Q: What surface of the target does this binder cover?

A: It covers a largely hydrophobic patch of strands and loops, with several acidic residues, on ribosome maturation factor RimM from a Chloroflexota bacterium. All structures and binding outcomes here are computed predictions, not measurements.

Q: The target sequence is: MTSHKITVGEINGPWGVRGHVKVTPFTSNPNRLKTNAIVIVKNRDTTIVDVKTISKSLVLKFDNVDSKEAASKLRGELIEIDESQLPELPSDSFYVHDLEGMVVFSTNGNKIGTLQEVLQTGANDVYLIGTTTNTEILIPAIRSVVLEIDTQNNRMVVGPLDDFSL

The starting binder, a nanobody numbered sequentially along its chain, is: QVQLVESGGGLVQAGGSLRLSCVVSGSISSRYIMGWYRQAPGKQRELVAAIISGRITLYVDSVKGRFTISKDNAKKTVYLQMNSLKPEDTADYFCNLLSIGSGRQDVWGQGTQVTVSS

The predicted pose of the binder on its target:
């Protein structure tokens, strides 16, 4: 069975001479890219063995990448994790900036409003939705509530929410 | 400052019921979500049920039909009525308030333990 993979970062190139790489993280969850995390790079499981933050840049070391030459070959590769290992936290799969501004619909097709902010609570993220009536609602970012996220079409579907008078 | 105090946890036999209470002290903005979360040993904390701005309730699938979230505005208390309890409901249960208005409030209670024996 082919499992779904979630992209959590992109390798920008080598850092140093021992096989470290610079990474752009695609996740707001810091536990996805920490020491001892198992990730997928070039369709192979690999372990992160060192993590550094240098001048606001994320630098990682993988357990089988030990030279600048090997690290350079990873430029442009994605860092992925198996979706089956995630809690139901859909915001971990997306950049916060790409979520802000999405048009939010209910399951019945009615526009609820626009996602204004992603708020972290220490468990699941919460979406702040600004409605067309100049009100604000807070919706938990869990799979049973956030049913569809389509960054290509700037569209999100939420529900089931009873009597959503917006 | 807003504070949350949970109570009502305990040991119960499978099939039994408990009601958790979360007493809110302080002032709350008009736009909020209050939720009950749980954390079982070895698992991440997960939302169980939520009430949005005192009106809209939601539940995760594993508790639908068994759990009911409600709010008593006079008592400033949010309840979680838990019926037909199963051993897999065993966890620490936490109340959370996230609100917006004249500033973001994100407040957690200390938790209350629920143990469901088989």
């Amino acid at each position: 069975m082919t499992s779904h993979k979630i992209t959590v970062g992109e390798i920008n190139g080598p850092w140093g001479v021992r096989g470290h790489v610079k990474v752009t993280p695609f996740t707001s969850n810091p536990n996805r890219l920490k020491t001892n995390a198992i990730v997928i790079v070039k369709n192979r499981d690999t372990t992160i063995v060192d993590v550094k933050t240098i001048s606001k840049s994320l630098v990682l070391k993988f357990d089988n990448v030990d030279s600048k030459e090997a690290a350079s070959k990873l430029r442009g590769e994605l860092i992925e994790i198996d979706e089956s290992q995630l809690p139901e936290l859909p915001s971990d799969s997306f950049y916060v900036h790409d979520l802000e501004g999405m048009v939010v619909f209910s399951t019945n097709g009615n526009k609820i409003g626009t996602l204004q902010e992603v708020l972290q609570t220490g468990a699941n993220d919460v979406y702040l939705i600004g409605t067309t009536t100049n009100t604000e609602i807070l919706i938990p970012a869990i799979r049973s509530v956030v049913l569809e996220i389509d960054t290509q079409n700037n569209r999100m579907v939420v529900g089931p929410l009873d009597d959503f008078s917006l | 400052q807003v504070q949350l105090v949970e109570s009502g946890g305990g040991l119960v036999q499978a099939g039994g019921s408990l009601r958790l209470s979360c007493v809110v002290s302080g002032s709350i903005s008009s736009r909020y979500i209050m939720g009950w979360y749980r954390q079982a040993p070895g698992k991440q904390r997960e939302l169980v049920a939520a009430i949005i701005s005192g009106r809209i309730t939601l539940y995760v699938d594993s508790v639908k039909g068994r759990f009911t979230i409600s709010k008593d505005n006079a008592k400033k208390t949010v309840y979680l009525q838990m019926n037909s309890l199963k051993p897999e409901d065993t966890a620490d249960y936490f109340c959370n308030l996230l609100s917006i208005g004249s500033g973001r409030q994100d407040v957690w209670g200390q938790g209350t333990q629920v143990t469901v024996s088989s």

What happens to binding with R to I at position 31, in CDR1?

A: R31 lies against target E136 and hydrogen-bonds to its backbone. Binding likely goes down, and no reliable pose emerges. Isoleucine's side chain cannot hydrogen-bond, which may explain the loss. The parent sequence, meaning the best design so far, stays.

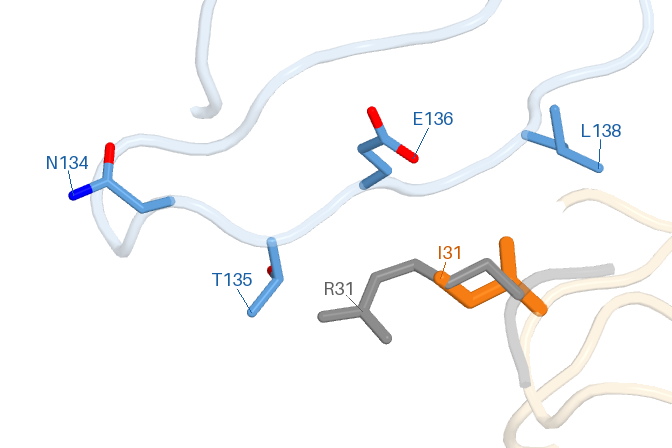
R (gray) to I (orange) at binder position 31, with target N134, T135, E136 and L138 in blue. In every panel, a dashed line is a polar contact in that particular model; the discussion ignores those that don't recur across predictions.

Q: What does L to E at position 98, in CDR3, do to the strength of the complex?

A: L98 rests on target V126 and L138. The replacement is predicted to weaken the complex greatly, leaving its arrangement uncertain. Burying a charge against these hydrophobic residues is probably costly.

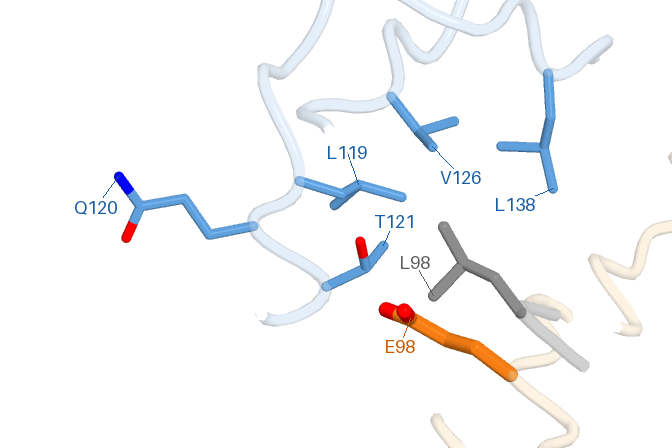
L to E at position 98, with target L119, Q120, T121, V126 and L138.

Q: How should R to T at position 104, in CDR3, affect complex formation?

A: R104 contacts target L119 and hydrogen-bonds to the backbone of Q120. Complex formation is predicted to be disfavoured. There is no dependable pose, but threonine may be too short to make those contacts.

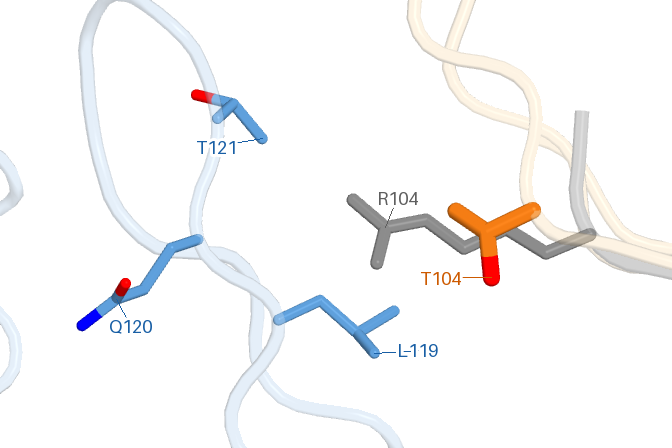
R to T at position 104, with target L119, Q120 and T121.

Q: Does I to T at position 100, in CDR3, reduce affinity?

A: I100 sits against target L128, E136 and L138. Predicted affinity is about the same, and the parent sequence stays. Threonine keeps only the L138 contact, suggesting that the others contribute little.

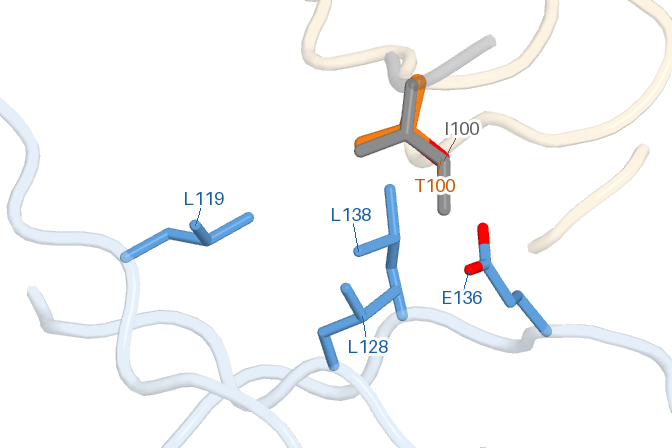
I to T at position 100, with target L119, L128, E136 and L138.

Q: What happens to binding with L to W at position 98?

A: This step again replaces the leucine on target V126 and L138. Binding likely falls sharply, with no convincing placement of the binder. Tryptophan is hydrophobic but probably too bulky here.

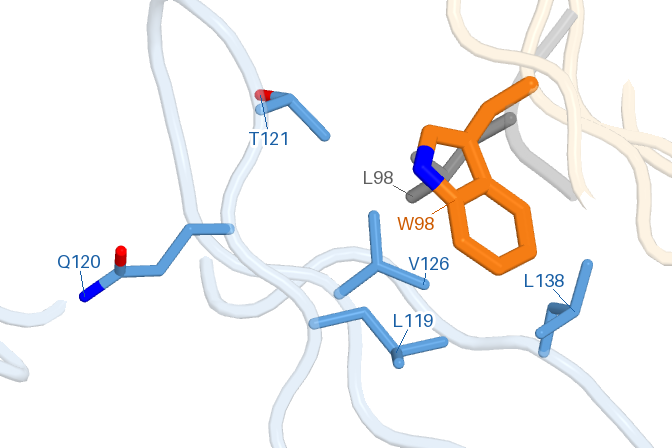
L to W at position 98, with target L119, Q120, T121, V126 and L138.

Q: What does D to L at position 106, in CDR3, do to the complex?

A: D106 only grazes target T121. The replacement is predicted to strengthen the complex greatly, and it enters the parent sequence. Leucine settles against T121, while binder I33 gains contact with target V126. A nonpolar side chain probably covers the threonine's methyl group without the cost of stripping water from a charge.

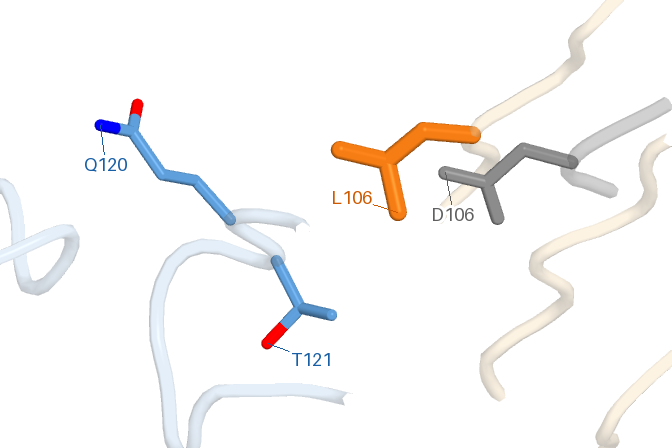
D to L at position 106, with target Q120 and T121.

Q: What is the prediction for L to F at position 106?

A: The parent sequence now has leucine against target T121. Complex formation is predicted to be disfavoured with phenylalanine. The ring still meets T121, but binder I33 loses target V126 and binder W108 loses target T121, so its bulk may displace neighbours.

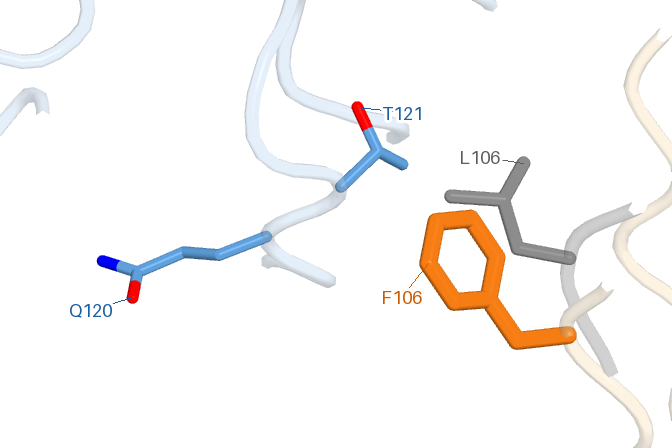
L to F at position 106, with target Q120 and T121.

Q: Does L to V at position 98 reduce affinity?

A: L98 now touches target L119 and V126. Yes, predicted affinity drops. Valine keeps only V126, and binder W108 loses target T121, although binder I100 gains target L128. Valine seems too short to fill the site.

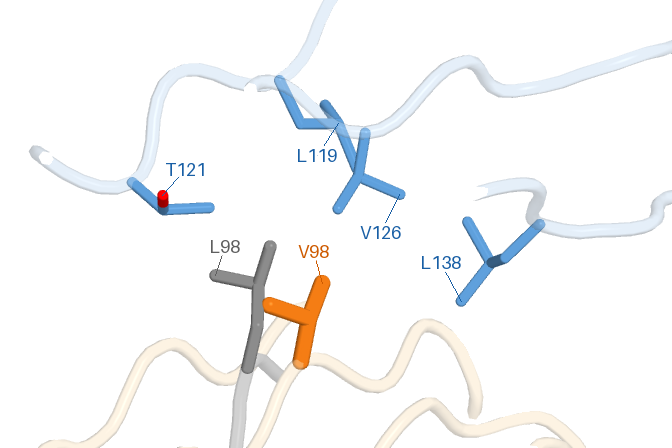
L to V at position 98, with target L119, T121, V126 and L138.

Q: What happens to binding with I to F at position 100?

A: In this parent sequence, I100 meets target E136 and L138. Binding likely goes far down, and no trustworthy pose results. Since threonine is tolerated in the starting binder, the problem is probably room for the ring.

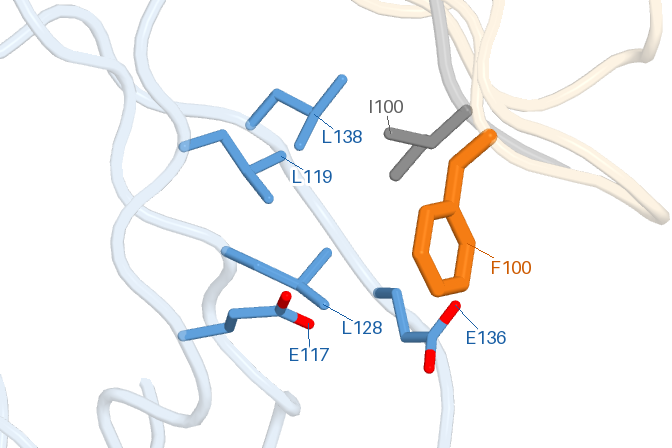
I to F at position 100, with target E117, L119, L128, E136 and L138.

Q: What does I to M at position 52, in CDR2, do to the complex?

A: I52 brushes target L138 and P140. The modelled complex weakens. Methionine skims only L138, while binder I33 loses target V126 and binder L47 loses target I142. The stiffer, branched isoleucine may help support the surrounding interface.

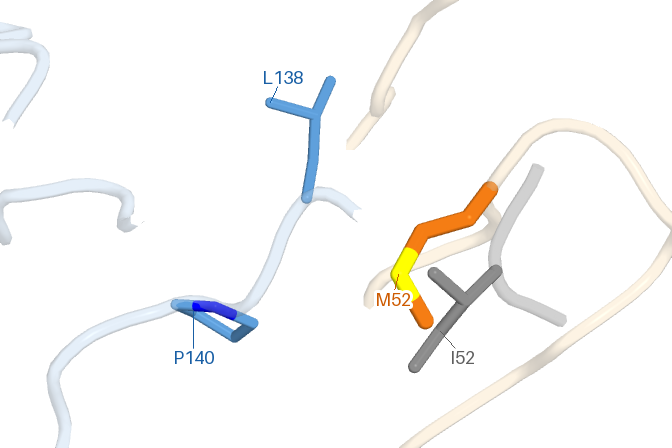
I to M at position 52, with target L138 and P140.

Q: How should L to V at position 106 affect complex formation?

A: L106 leans on target T121. Formation is predicted to be disfavoured. Valine retains that contact, while binder R104 gains target L119 and binder I100 loses target L138. The contacts give no clear explanation, though leucine's size and shape may fit better than either valine's or phenylalanine's.

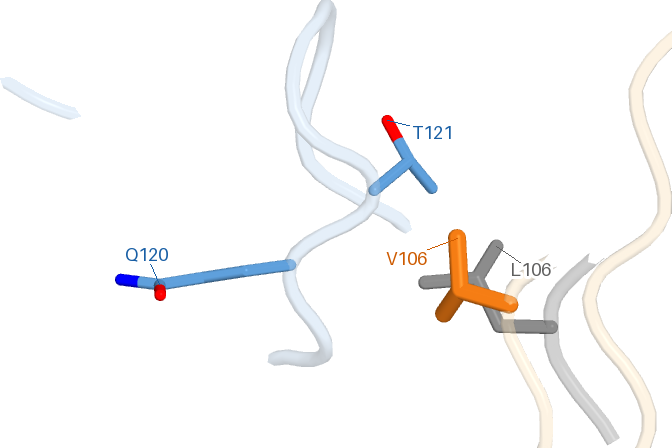
L to V at position 106, with target Q120 and T121.

Q: Does R to V at position 55, in CDR2, reduce affinity?

A: R55 makes glancing contact with target D163. No, predicted affinity stays about as it is, and arginine is kept. Valine has no lasting target contact, and binder I33 loses target V126. The arginine apparently adds little in this setting.

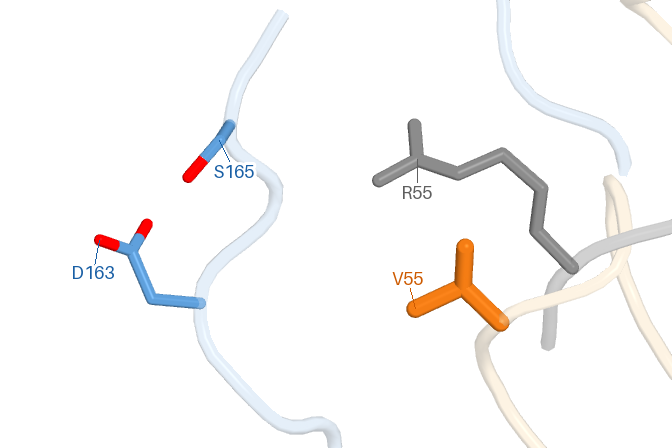
R to V at position 55, with target D163 and S165.

Q: What happens with R to T at position 104 in the current parent sequence?

A: Here R104 forms a salt bridge with target E117. Binding likely stays put, and the replacement is not carried forward. Threonine finds no steady partner, binder I33 loses target V126, and binder I100 loses target L138. The same replacement hurts the starting binder, so L106 may make the arginine less necessary.

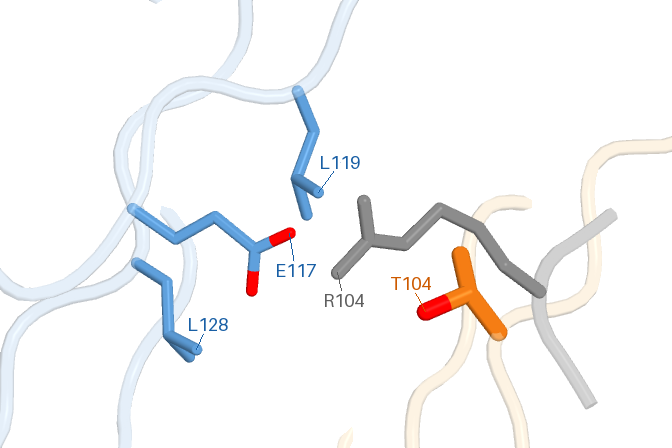
R to T at position 104, with target E117, L119 and L128.

Q: What does R to T at position 31 do to the complex?

A: R31 now only skims target T135, E136 and L138. The complex is predicted to strengthen, and T31 joins the parent sequence. Threonine nestles against E136 and L138, and binder I52 gains target I137. Binder I33, L47 and W108 lose contacts with target V126, I142 and T121, respectively. A compact, partly polar residue may suit this mixed surface. The isoleucine step uses a different parent sequence, so it does not isolate the hydroxyl's role.

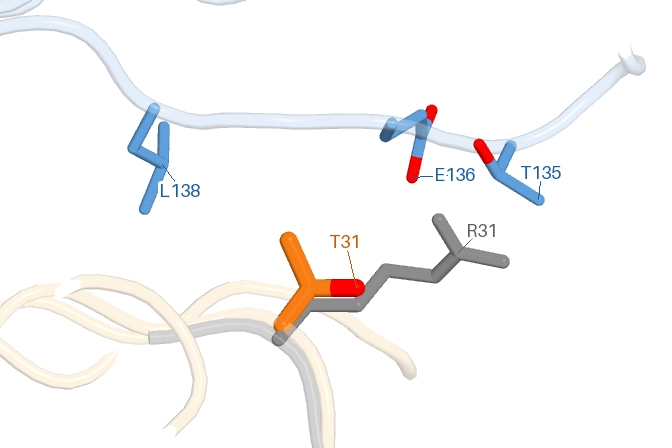
R to T at position 31, with target T135, E136 and L138.

Q: What is the prediction for L to D at position 98?

A: L98 rests on target L119 and V126. Complex formation is predicted to be strongly disfavoured. Aspartate hardly reaches L119, and the binder shifts. Its I33 loses target P140, and its Y37 loses target A123 and the hydrogen bond to N124. New contacts from binder T31, L47 and I52 to target E136, T121 and V126, respectively, do not appear to compensate. As with glutamate, charge probably suits this hydrophobic site poorly.

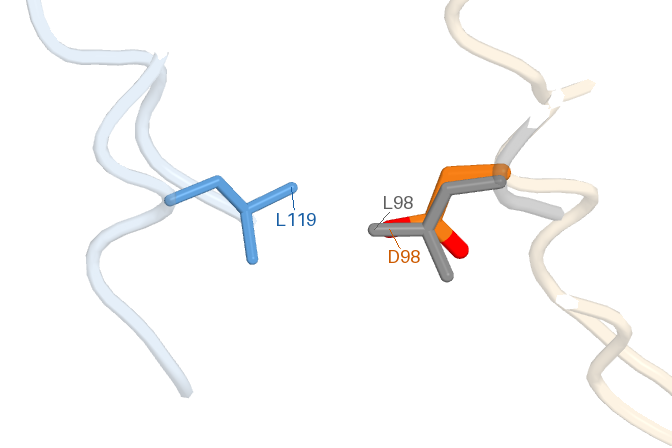
L to D at position 98, with the old binder laid onto the new pose and target L119 drawn.

Q: Which design comes out best overall?

A: It carries D to L at position 106 and R to T at position 31. It is predicted to bind far better than the start, with moderate confidence in the interface. Its sequence is: QVQLVESGGGLVQAGGSLRLSCVVSGSISSTYIMGWYRQAPGKQRELVAAIISGRITLYVDSVKGRFTISKDNAKKTVYLQMNSLKPEDTADYFCNLLSIGSGRQLVWGQGTQVTVSS

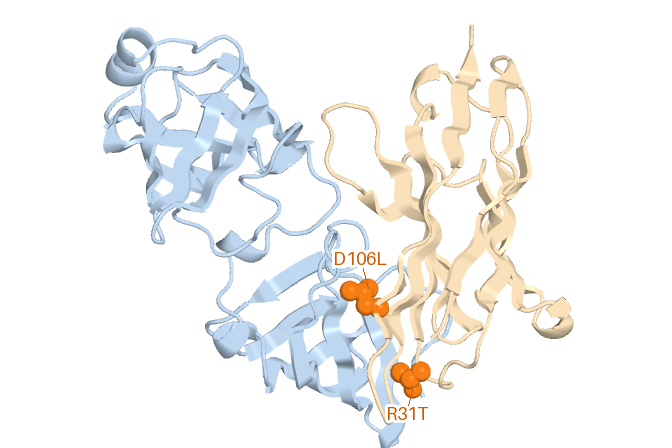
The whole final complex, target pale blue and binder pale orange, with the changed side chains T31 and L106 as orange spheres.

Q: What does this target want from a binder?

A: The predictions favour closely fitted hydrophobic side chains, above all binder leucines at 98, on target L119 and V126, and at 106, on target T121. They also favour threonine at 31 beside target E136 and L138, isoleucine over methionine at 52, and a modestly sized residue at 100. With L106 present, the arginines at 55 and 104 each appear replaceable.

Binder I33, L47 and L58 cover target P140, binder I56 meets target L161 and F164, and binder Y37 and W108 hydrogen-bond to target N124 and T121, though no step tests these positions. The predictions argue against acidic residues at 98 or 106, shortening either leucine to valine, and aromatic bulk at 98, 100 or 106.